# Antibody substitutions at the surface of a VapC family toxin

Target sequence: MKPVVLDTNALAMVLTDDRRLPDEIRTTISNAPRTSISAISFYEIGQKVRLGKWDAMAKFAPDLVEIVVADGFDLISLSPDQAVRASLLEWSHRDPFDRMIAAVAIGENAHLASSDAAFDELKDVTRVWA

Starting antibody Fv: VH: EVQLVESGGGLVQPGGSLRLSCAASGFDVESNYMHWVRQAPGKGLEWVGWIFTGADSTDYADSVKGRFTISADTSKNTAYLQMNSLRAEDTAVYYCARGRRVLLYWGQGTLVTVSS VL: DIQMTQSPSSLSASVGDRVTITCRASQDVKRFRAWYQQKPGKAPKLLIYSTHILFSGVPSRFSGSGSGTDFTLTISSLQPEDFATYYCQQNFKIPPTFGQGTKVEIK

This is the structural model for those sequences.
């Protein structure tokens, strides 16, 4: 069974106990030998909270790193090589957060838990969602 | 700096009641699961229960269910353990801990002795 | 409830020794395995979570591994501050449960 990297929205659904997170994905996350969160997701949450664009996450943002650790996630830095790989992905999707998360998932040889079907365009990414 | 300070322990008779407090600083109680774990003298650790006020959610060990209630006051950044119908087997050091699945930081503990 | 059985219940070791503590769960607990250190009169401290991940500030001489029902804590070179009682925990299912503890004493 492969490790799993969550994208930012999937992480938010876990932390808020959001009903939109499918039970099959909850099971996949629980069964994975390792579940990981990219450093990029922390920046994305903090930025969107600061800009007033993600009120549901505002209560988590000040202590986000420790809250994510407390839920048993491994934390993955973004290396310079992964940043370059993300920028150069042959992918029409422009969102730099998604590109960097994809590069991290590829580098970890992990499944990506994401509701965003745009990731299905990447040959080297295996997206899982119910 | 993360700190948790338990208080309210003491000597109480069987059938009595006692309320423990866990004052937290360095983080918000509202965004965390606040756990209670107890340790009988010379024994191991036993989970008592938790509260997550962000979702109005609590859960308890079967050994205390119906007798103990966990609550929190987010304005005081404090969690509480209300213990009713106390029994001799409830004698333990009671710790509060900050976490979710994993218990990251623990308080120093407060001793509850249930004895005639 | 998931029962957690630690072995040994105690051990004596010298500074510099490699120490291994074993825990067995009554069922597979997936990655949800943690280790805590407790010194006399003190609260437990988290060492390892999700089987192998070191908590912030924990020295690299500590490591965790395991699969299925069996998992271990290893201290590669025991230091004077490592003499303590160690507890394993599963946090897969409610109630989270702990092993009985392993006391590591100076030889």
């Amino acid at each position: 069974m492969k490790p799993v990297v969550l994208d930012t929205n999937a992480l938010a659904m876990v932390l808020t106990d959001d009903r939109r997170l499918p039970d099959e994905i909850r099971t996949t996350i629980s069964n994975a030998p390792r579940t990981s969160i990219s450093a990029i997701s922390f920046y994305e949450i903090g930025q969107k909270v600061r800009l007033g664009k993600w009120d549901a996450m505002a209560k988590f943002a000040p202590d986000l790193v420790e809250i994510v650790v407390a839920d048993g996630f491994d934390l993955i830095s973004l290396s310079p090589d992964q940043a370059v790989r993300a920028s150069l992905l042959e992918w029409s999707h422009r969102d730099p957060f998604d590109r960097m998360i994809a590069a991290v998932a590829i580098g970890e040889n992990a499944h990506l838990a994401s509701s965003d079907a745009a990731f299905d365009e990447l040959k080297d990414v295996t997206r899982v969602w119910a | 700096e993360v700190q948790l300070v338990e208080s309210g322990g003491g000597l109480v008779q069987p059938g009595g009641s006692l309320r423990l407090s866990c004052a937290a600083s360095g983080f918000d109680v509202e965004s965390n699961y606040m756990h209670w774990v107890r340790q009988a003298p010379g024994k191991g650790l036993e989970w008592v229960g938790w509260i997550f006020t962000g979702a109005d959610s609590t859960d308890y060990a079967d050994s205390v269910k119906g007798r103990f209630t966990i609550s929190a006051d987010t304005s005081k950044n404090t969690a509480y353990l209300q213990m009713n119908s106390l029994r001799a087997e409830d004698t333990a050091v009671y710790y509060c801990a900050r976490g979710r699945r994993v218990l990251l930081y623990w308080g120093q503990g407060t001793l509850v002795t249930v004895s005639s | 409830d998931i029962q957690m059985t630690q072995s040994p219940s105690s051990l004596s070791a010298s500074v510099g020794d490699r120490v291994t503590i074993t825990c067995r769960a009554s069922q597979d607990v997936k990655r949800f395995r943690a280790w805590y250190q407790q010194k006399p009169g003190k609260a437990p401290k988290l060492l390892i979570y999700s089987t192998h991940i070191l908590f912030s500030g924990v020295p690299s001489r500590f490591s965790g591994s395991g699969s299925g029902t069996d998992f271990t804590l290893t201290i590669s070179s025991l230091q004077p501050e490592d003499f303590a009682t160690y507890y394993c925990q599963q946090n897969f299912k409610i109630p989270p449960t702990f092993g009985q503890g392993t006391k590591v004493e100076i030889k």

The target is a VapC family toxin from a Roseobacteraceae type II toxin-antitoxin system. Every structure and outcome here is computed, and none is measured. Antibody residues carry H: or L: for the heavy or light chain and are numbered sequentially along each chain; target residues have no prefix.

The starting site centres on a helical stretch containing E66, I67, V69, A70 and D71. CDR-H3 lies against it, forming salt bridges from H:R98 to E66 and from H:R100 to D71. The other heavy-chain loops reach F60 and D63, while the light chain covers I29, S30, T35 and G72 to D74.

## Round 1: H:L104Y

H:L104, in CDR-H3, rests against E66 and A70. Replacing it with tyrosine is predicted to be severely damaging. The ring touches the same residues, but H:R98 stops packing against E66, and H:D28 loses its hydrogen bond to D63. The larger side chain may shift its neighbours. The starting design remains the running best.

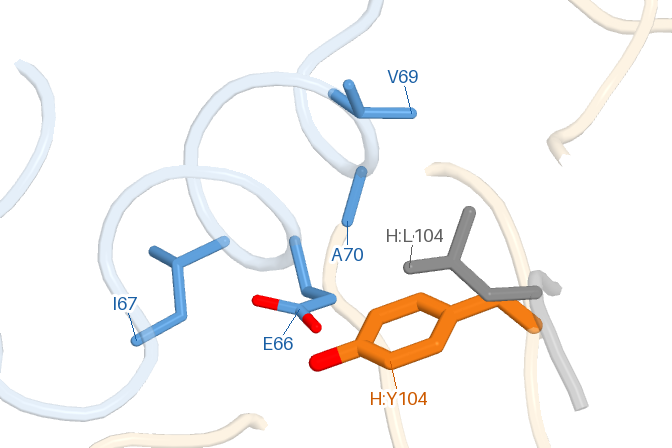
H:L104Y beside E66, I67, V69 and A70, with the old side chain gray, the new one orange and target residues blue. Each close-up shows one of several predicted models, with close polar atoms joined by dashes; only those that persist from model to model count as bonds in the text.

## Round 2: H:F27K + H:V102S + L:K30T

H:V102 contacts A70 and shares a backbone hydrogen bond with it. H:F27 only grazes D63, as L:K30 does S30 and N31. The combination is predicted to be highly damaging and is discarded. No reliable pose emerges. Losing valine's nonpolar contact could matter, but the three effects cannot be separated.

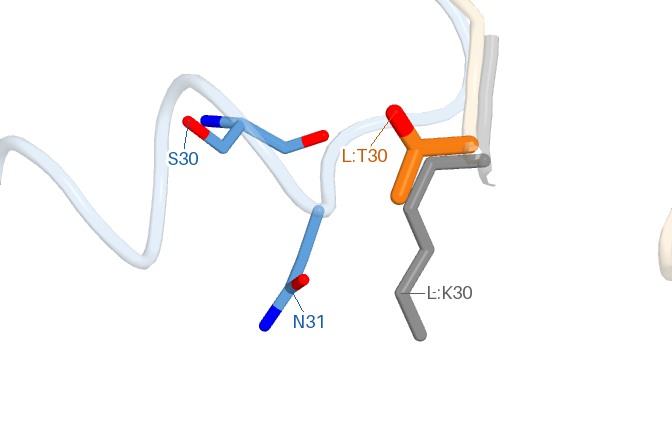
L:K30T near S30 and N31, overlaid on the earlier design's pose.

## Round 3: H:L104F

Phenylalanine now replaces the leucine lying against E66 and A70. The prediction is again strongly damaging, so leucine stays. There is no dependable pose to inspect, but the result suggests that tyrosine's hydroxyl was not the sole problem: an aromatic ring may fit poorly here.

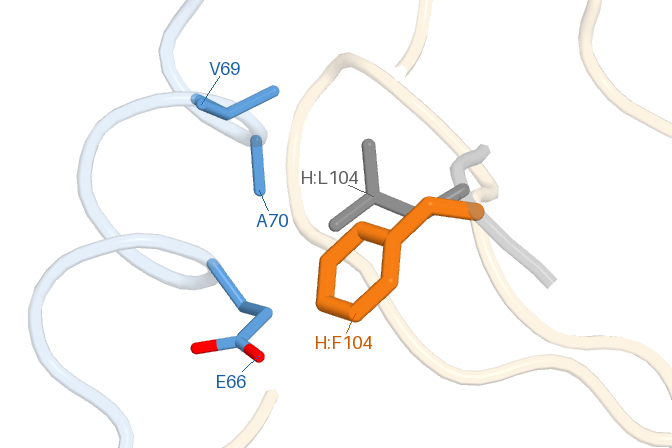
H:L104F with E66, V69 and A70.

## Round 4: H:D28K + L:H52W + L:I53Y

H:D28 forms a backbone hydrogen bond to D63, despite their like charges. In CDR-L2, L:H52 skims P33 and R34, and L:I53 contacts D74. Together, the substitutions are predicted to be damaging, and none is kept. L:W52 packs against P33 and L:Y53 against R34 and D74, while H:K28 scarcely reaches D63. Added aromatic contact and the removal of a like-charge pair do not guarantee a gain.

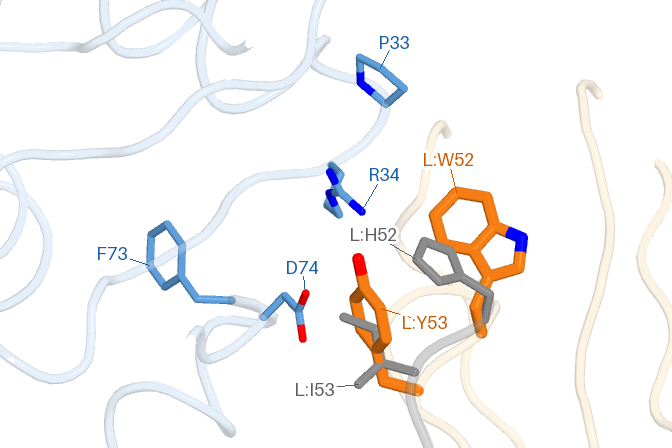
L:I53Y and L:H52W with P33, R34, F73 and D74.

## Round 5: H:S31L

H:S31, in CDR-H1, sits against F60. Leucine is predicted to be tolerated, with essentially no change, and is not adopted. It contacts K59 and I67 instead, while H:D28 moves away from D63. The gains and losses may simply cancel.

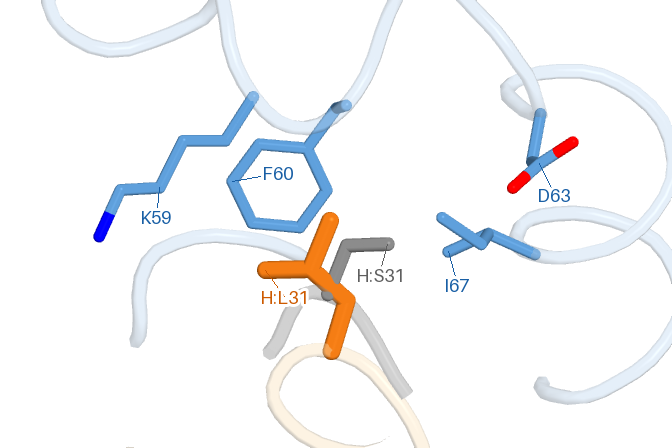
H:S31L among K59, F60, D63 and I67.

## Round 6: H:R100M

Besides its salt bridge to D71, H:R100 hydrogen-bonds to the L15 backbone and packs against L15, I67, A70 and D71. Methionine is predicted to be damaging, so arginine stays. Only the packing with A70 and D71 survives, although H:R101 takes up a salt bridge to D71. In this design, that seems insufficient compensation.

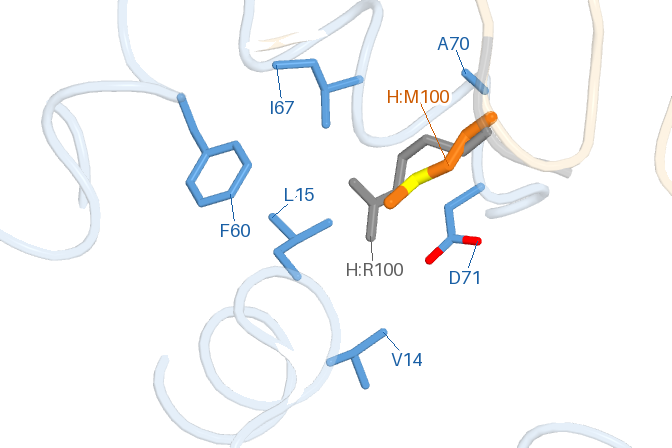
H:R100M with V14, L15, F60, I67, A70 and D71.

## Round 7: H:L104N

Asparagine, similar in size but polar, replaces the leucine contacting E66 and A70. This substitution is predicted to be very damaging and is dropped. H:N104 hydrogen-bonds to the E66 backbone, but the packing disappears, as does the salt bridge from H:R98 to E66. Nonpolar character therefore appears to matter alongside size.

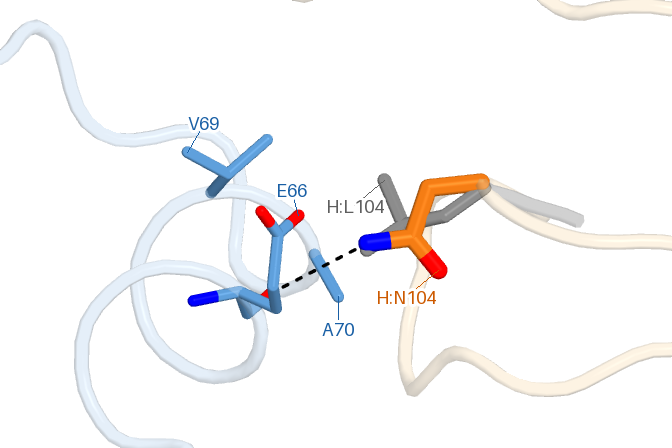
H:L104N with E66, V69 and A70.

## Round 8: H:L104R

Arginine puts a positive charge where leucine meets A70 and the acidic E66. It is predicted to be severely damaging, leaving the running best unchanged. The complex cannot be modelled with confidence. Taken together, the four replacements suggest that this spot needs a compact aliphatic side chain.

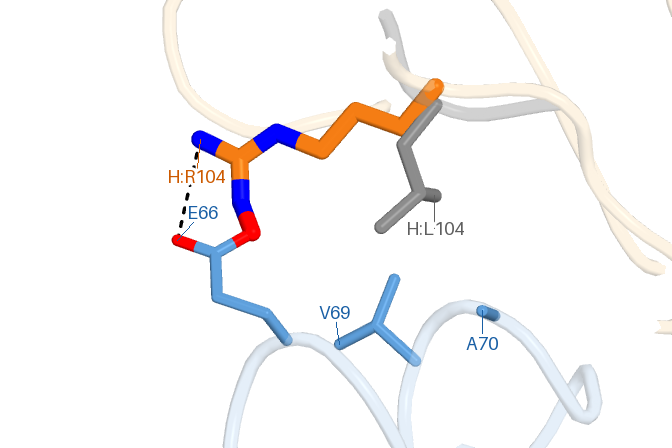
H:L104R with E66, V69 and A70.

## Round 9: L:F32W

L:F32, in CDR-L1, lies against S30. Tryptophan is predicted to be advantageous, and this variant becomes the running best. It hydrogen-bonds to the S30 backbone and packs against D71 and G72. The likely benefit is that indole offers both a broader surface and an NH donor, which phenylalanine lacks. Nearby, L:K30 gains contact with N31.

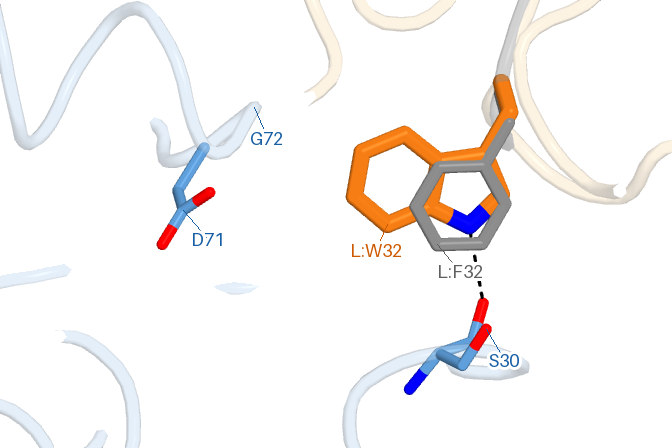
L:F32W with S30, D71 and G72.

## Round 10: L:R31H + L:I53V + L:F92E

In the running best, L:R31 hydrogen-bonds to T35 and the backbones of I29, S30 and A32, and packs against P33 and T35. L:I53 contacts D74, and L:F92, in CDR-L3, brushes S30 and N31. This set is predicted to be damaging and is not carried forward.

L:H31 packs against P33 and R34 without those hydrogen bonds, L:V53 hardly reaches D74, and L:E92 stays peripheral. L:Y49 and L:S50 also lose hydrogen bonds to the target backbone. The light chain's hold seems to loosen, though no single substitution can be blamed.

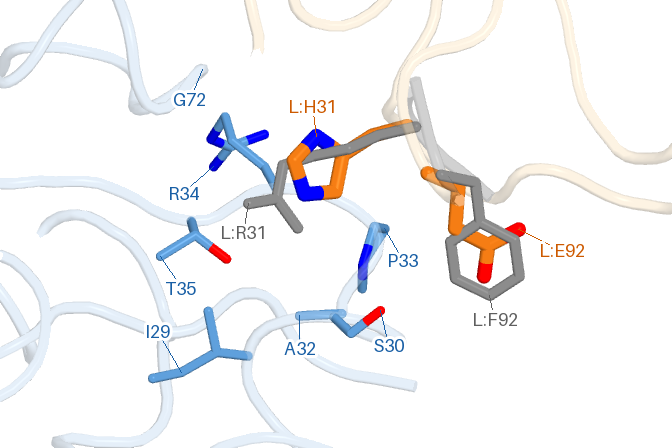
L:R31H and L:F92E with I29, S30, A32, P33, R34, T35 and G72.

## Round 11: H:G54Y

H:G54, in CDR-H2, makes only glancing contact with K59. Introducing tyrosine is predicted to be advantageous, so it joins L:F32W in the running best. The ring packs against T16 and F60, and the residue hydrogen-bonds to the A56 backbone. H:D28 and H:E30 both gain salt bridges to K59. Tyrosine probably fills space that glycine left empty, outweighing a few lost light-chain contacts.

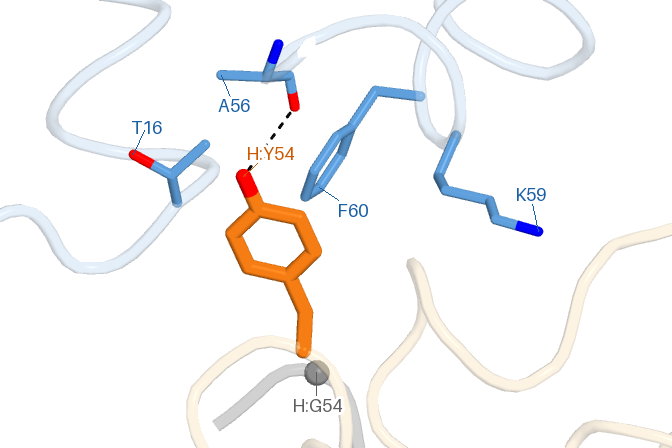
H:G54Y with T16, A56, K59 and F60.

## Round 12: H:S31P + H:N32H + L:R31H

H:S31 now contacts K59 and F60 and hydrogen-bonds to the K59 backbone, while H:N32 just grazes I67. L:R31 hydrogen-bonds to T35 and the I29 and A32 backbones. The three substitutions are jointly predicted to be advantageous, and all enter the running best.

H:P31 retains the packing and may stiffen CDR-H1. H:H32 hydrogen-bonds to D63 and packs against D63 and I67. L:H31 again settles against P33 and R34, while L:W32 gains I29 and F73 but loses D71. Credit belongs to the set: L:R31H also appeared in round 10, so its own effect is unresolved.

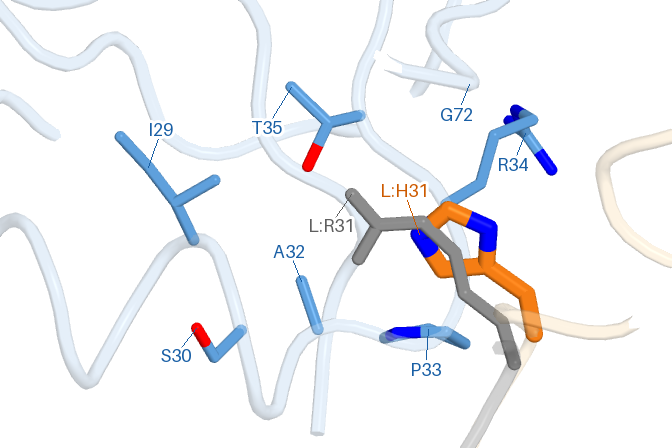
L:R31H with I29, S30, A32, P33, R34, T35 and G72.

## Round 13: H:F27S + H:R100I + L:F92N

H:F27 remains at the fringe of D63, and L:F92 now rests against S30. H:R100 keeps its packing and salt bridge and hydrogen-bonds to the V14 and L15 backbones. The trio is predicted to be tolerated, with no clear gain, and the running best stands.

H:S27 remains marginal, H:I100 packs against I67, A70 and D71, and L:N92 hydrogen-bonds to S30. New salt bridges from H:R101 to D71 and H:R98 to D63 may offset the lost arginine.

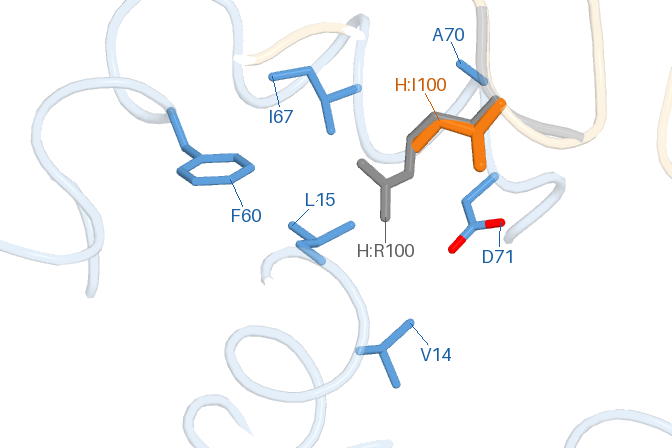
H:R100I with V14, L15, F60, I67, A70 and D71.

## Round 14: H:R100S

Serine alone replaces the arginine linking V14 and L15 to D71. The change is predicted to be tolerated, about neutral, and is not adopted. H:S100 touches A70 and D71 and hydrogen-bonds to D71, while H:L104 gains contact with V69. The contacts do not clearly explain why serine fares better than methionine did; the intervening substitutions may have made arginine less important.

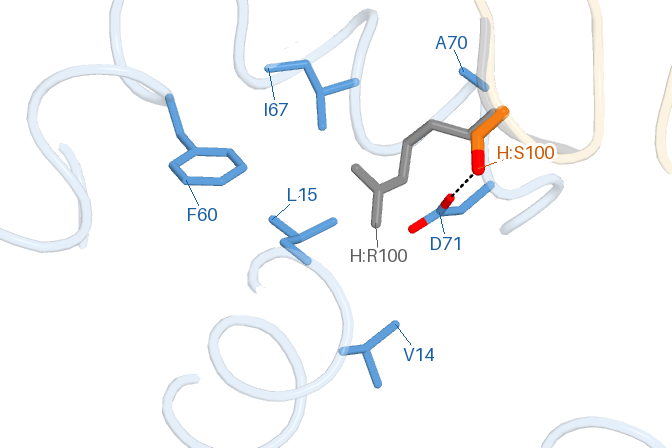
H:R100S with V14, L15, F60, I67, A70 and D71.

## What this target wants from a binder

The best design overall comes from round 12 and carries H:S31P + H:N32H + H:G54Y + L:R31H + L:F32W. It is predicted to be far better than the start, with a confidently modelled interface.

Final sequence: VH: EVQLVESGGGLVQPGGSLRLSCAASGFDVEPHYMHWVRQAPGKGLEWVGWIFTYADSTDYADSVKGRFTISADTSKNTAYLQMNSLRAEDTAVYYCARGRRVLLYWGQGTLVTVSS VL: DIQMTQSPSSLSASVGDRVTITCRASQDVKHWRAWYQQKPGKAPKLLIYSTHILFSGVPSRFSGSGSGTDFTLTISSLQPEDFATYYCQQNFKIPPTFGQGTKVEIK

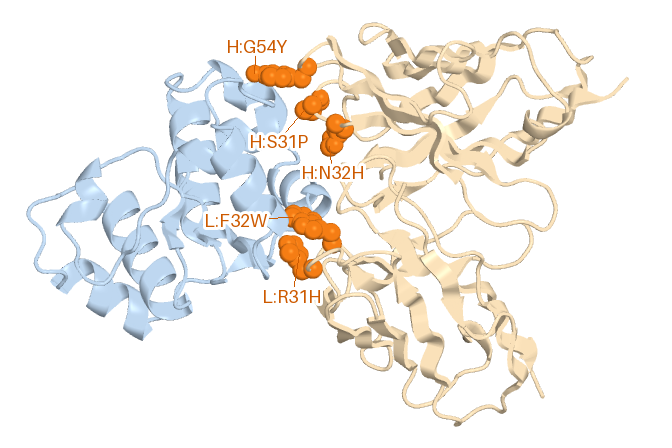
The final complex, with the target pale blue, the binder pale orange and side chains that differ from the start as orange spheres.

At the centre, the predictions favor keeping leucine at H:104 against E66 and A70. Around it, H:R98 and H:Y105 engage E66, and the backbones of H:R101 and H:V102 bond to A70. Arginine suits H:100 beside D71, although serine serves about as well in the final design.

On the flanks, they favor large aromatics that can also hydrogen-bond to the target backbone: tryptophan at L:32 by S30, and tyrosine at H:54 by T16, A56 and F60. H:P31, H:H32 and L:H31 are supported as a group.

They argue against aromatic, polar or charged replacements at H:104, and against assuming that extra bulk or an opposite charge will help wherever it can reach the target.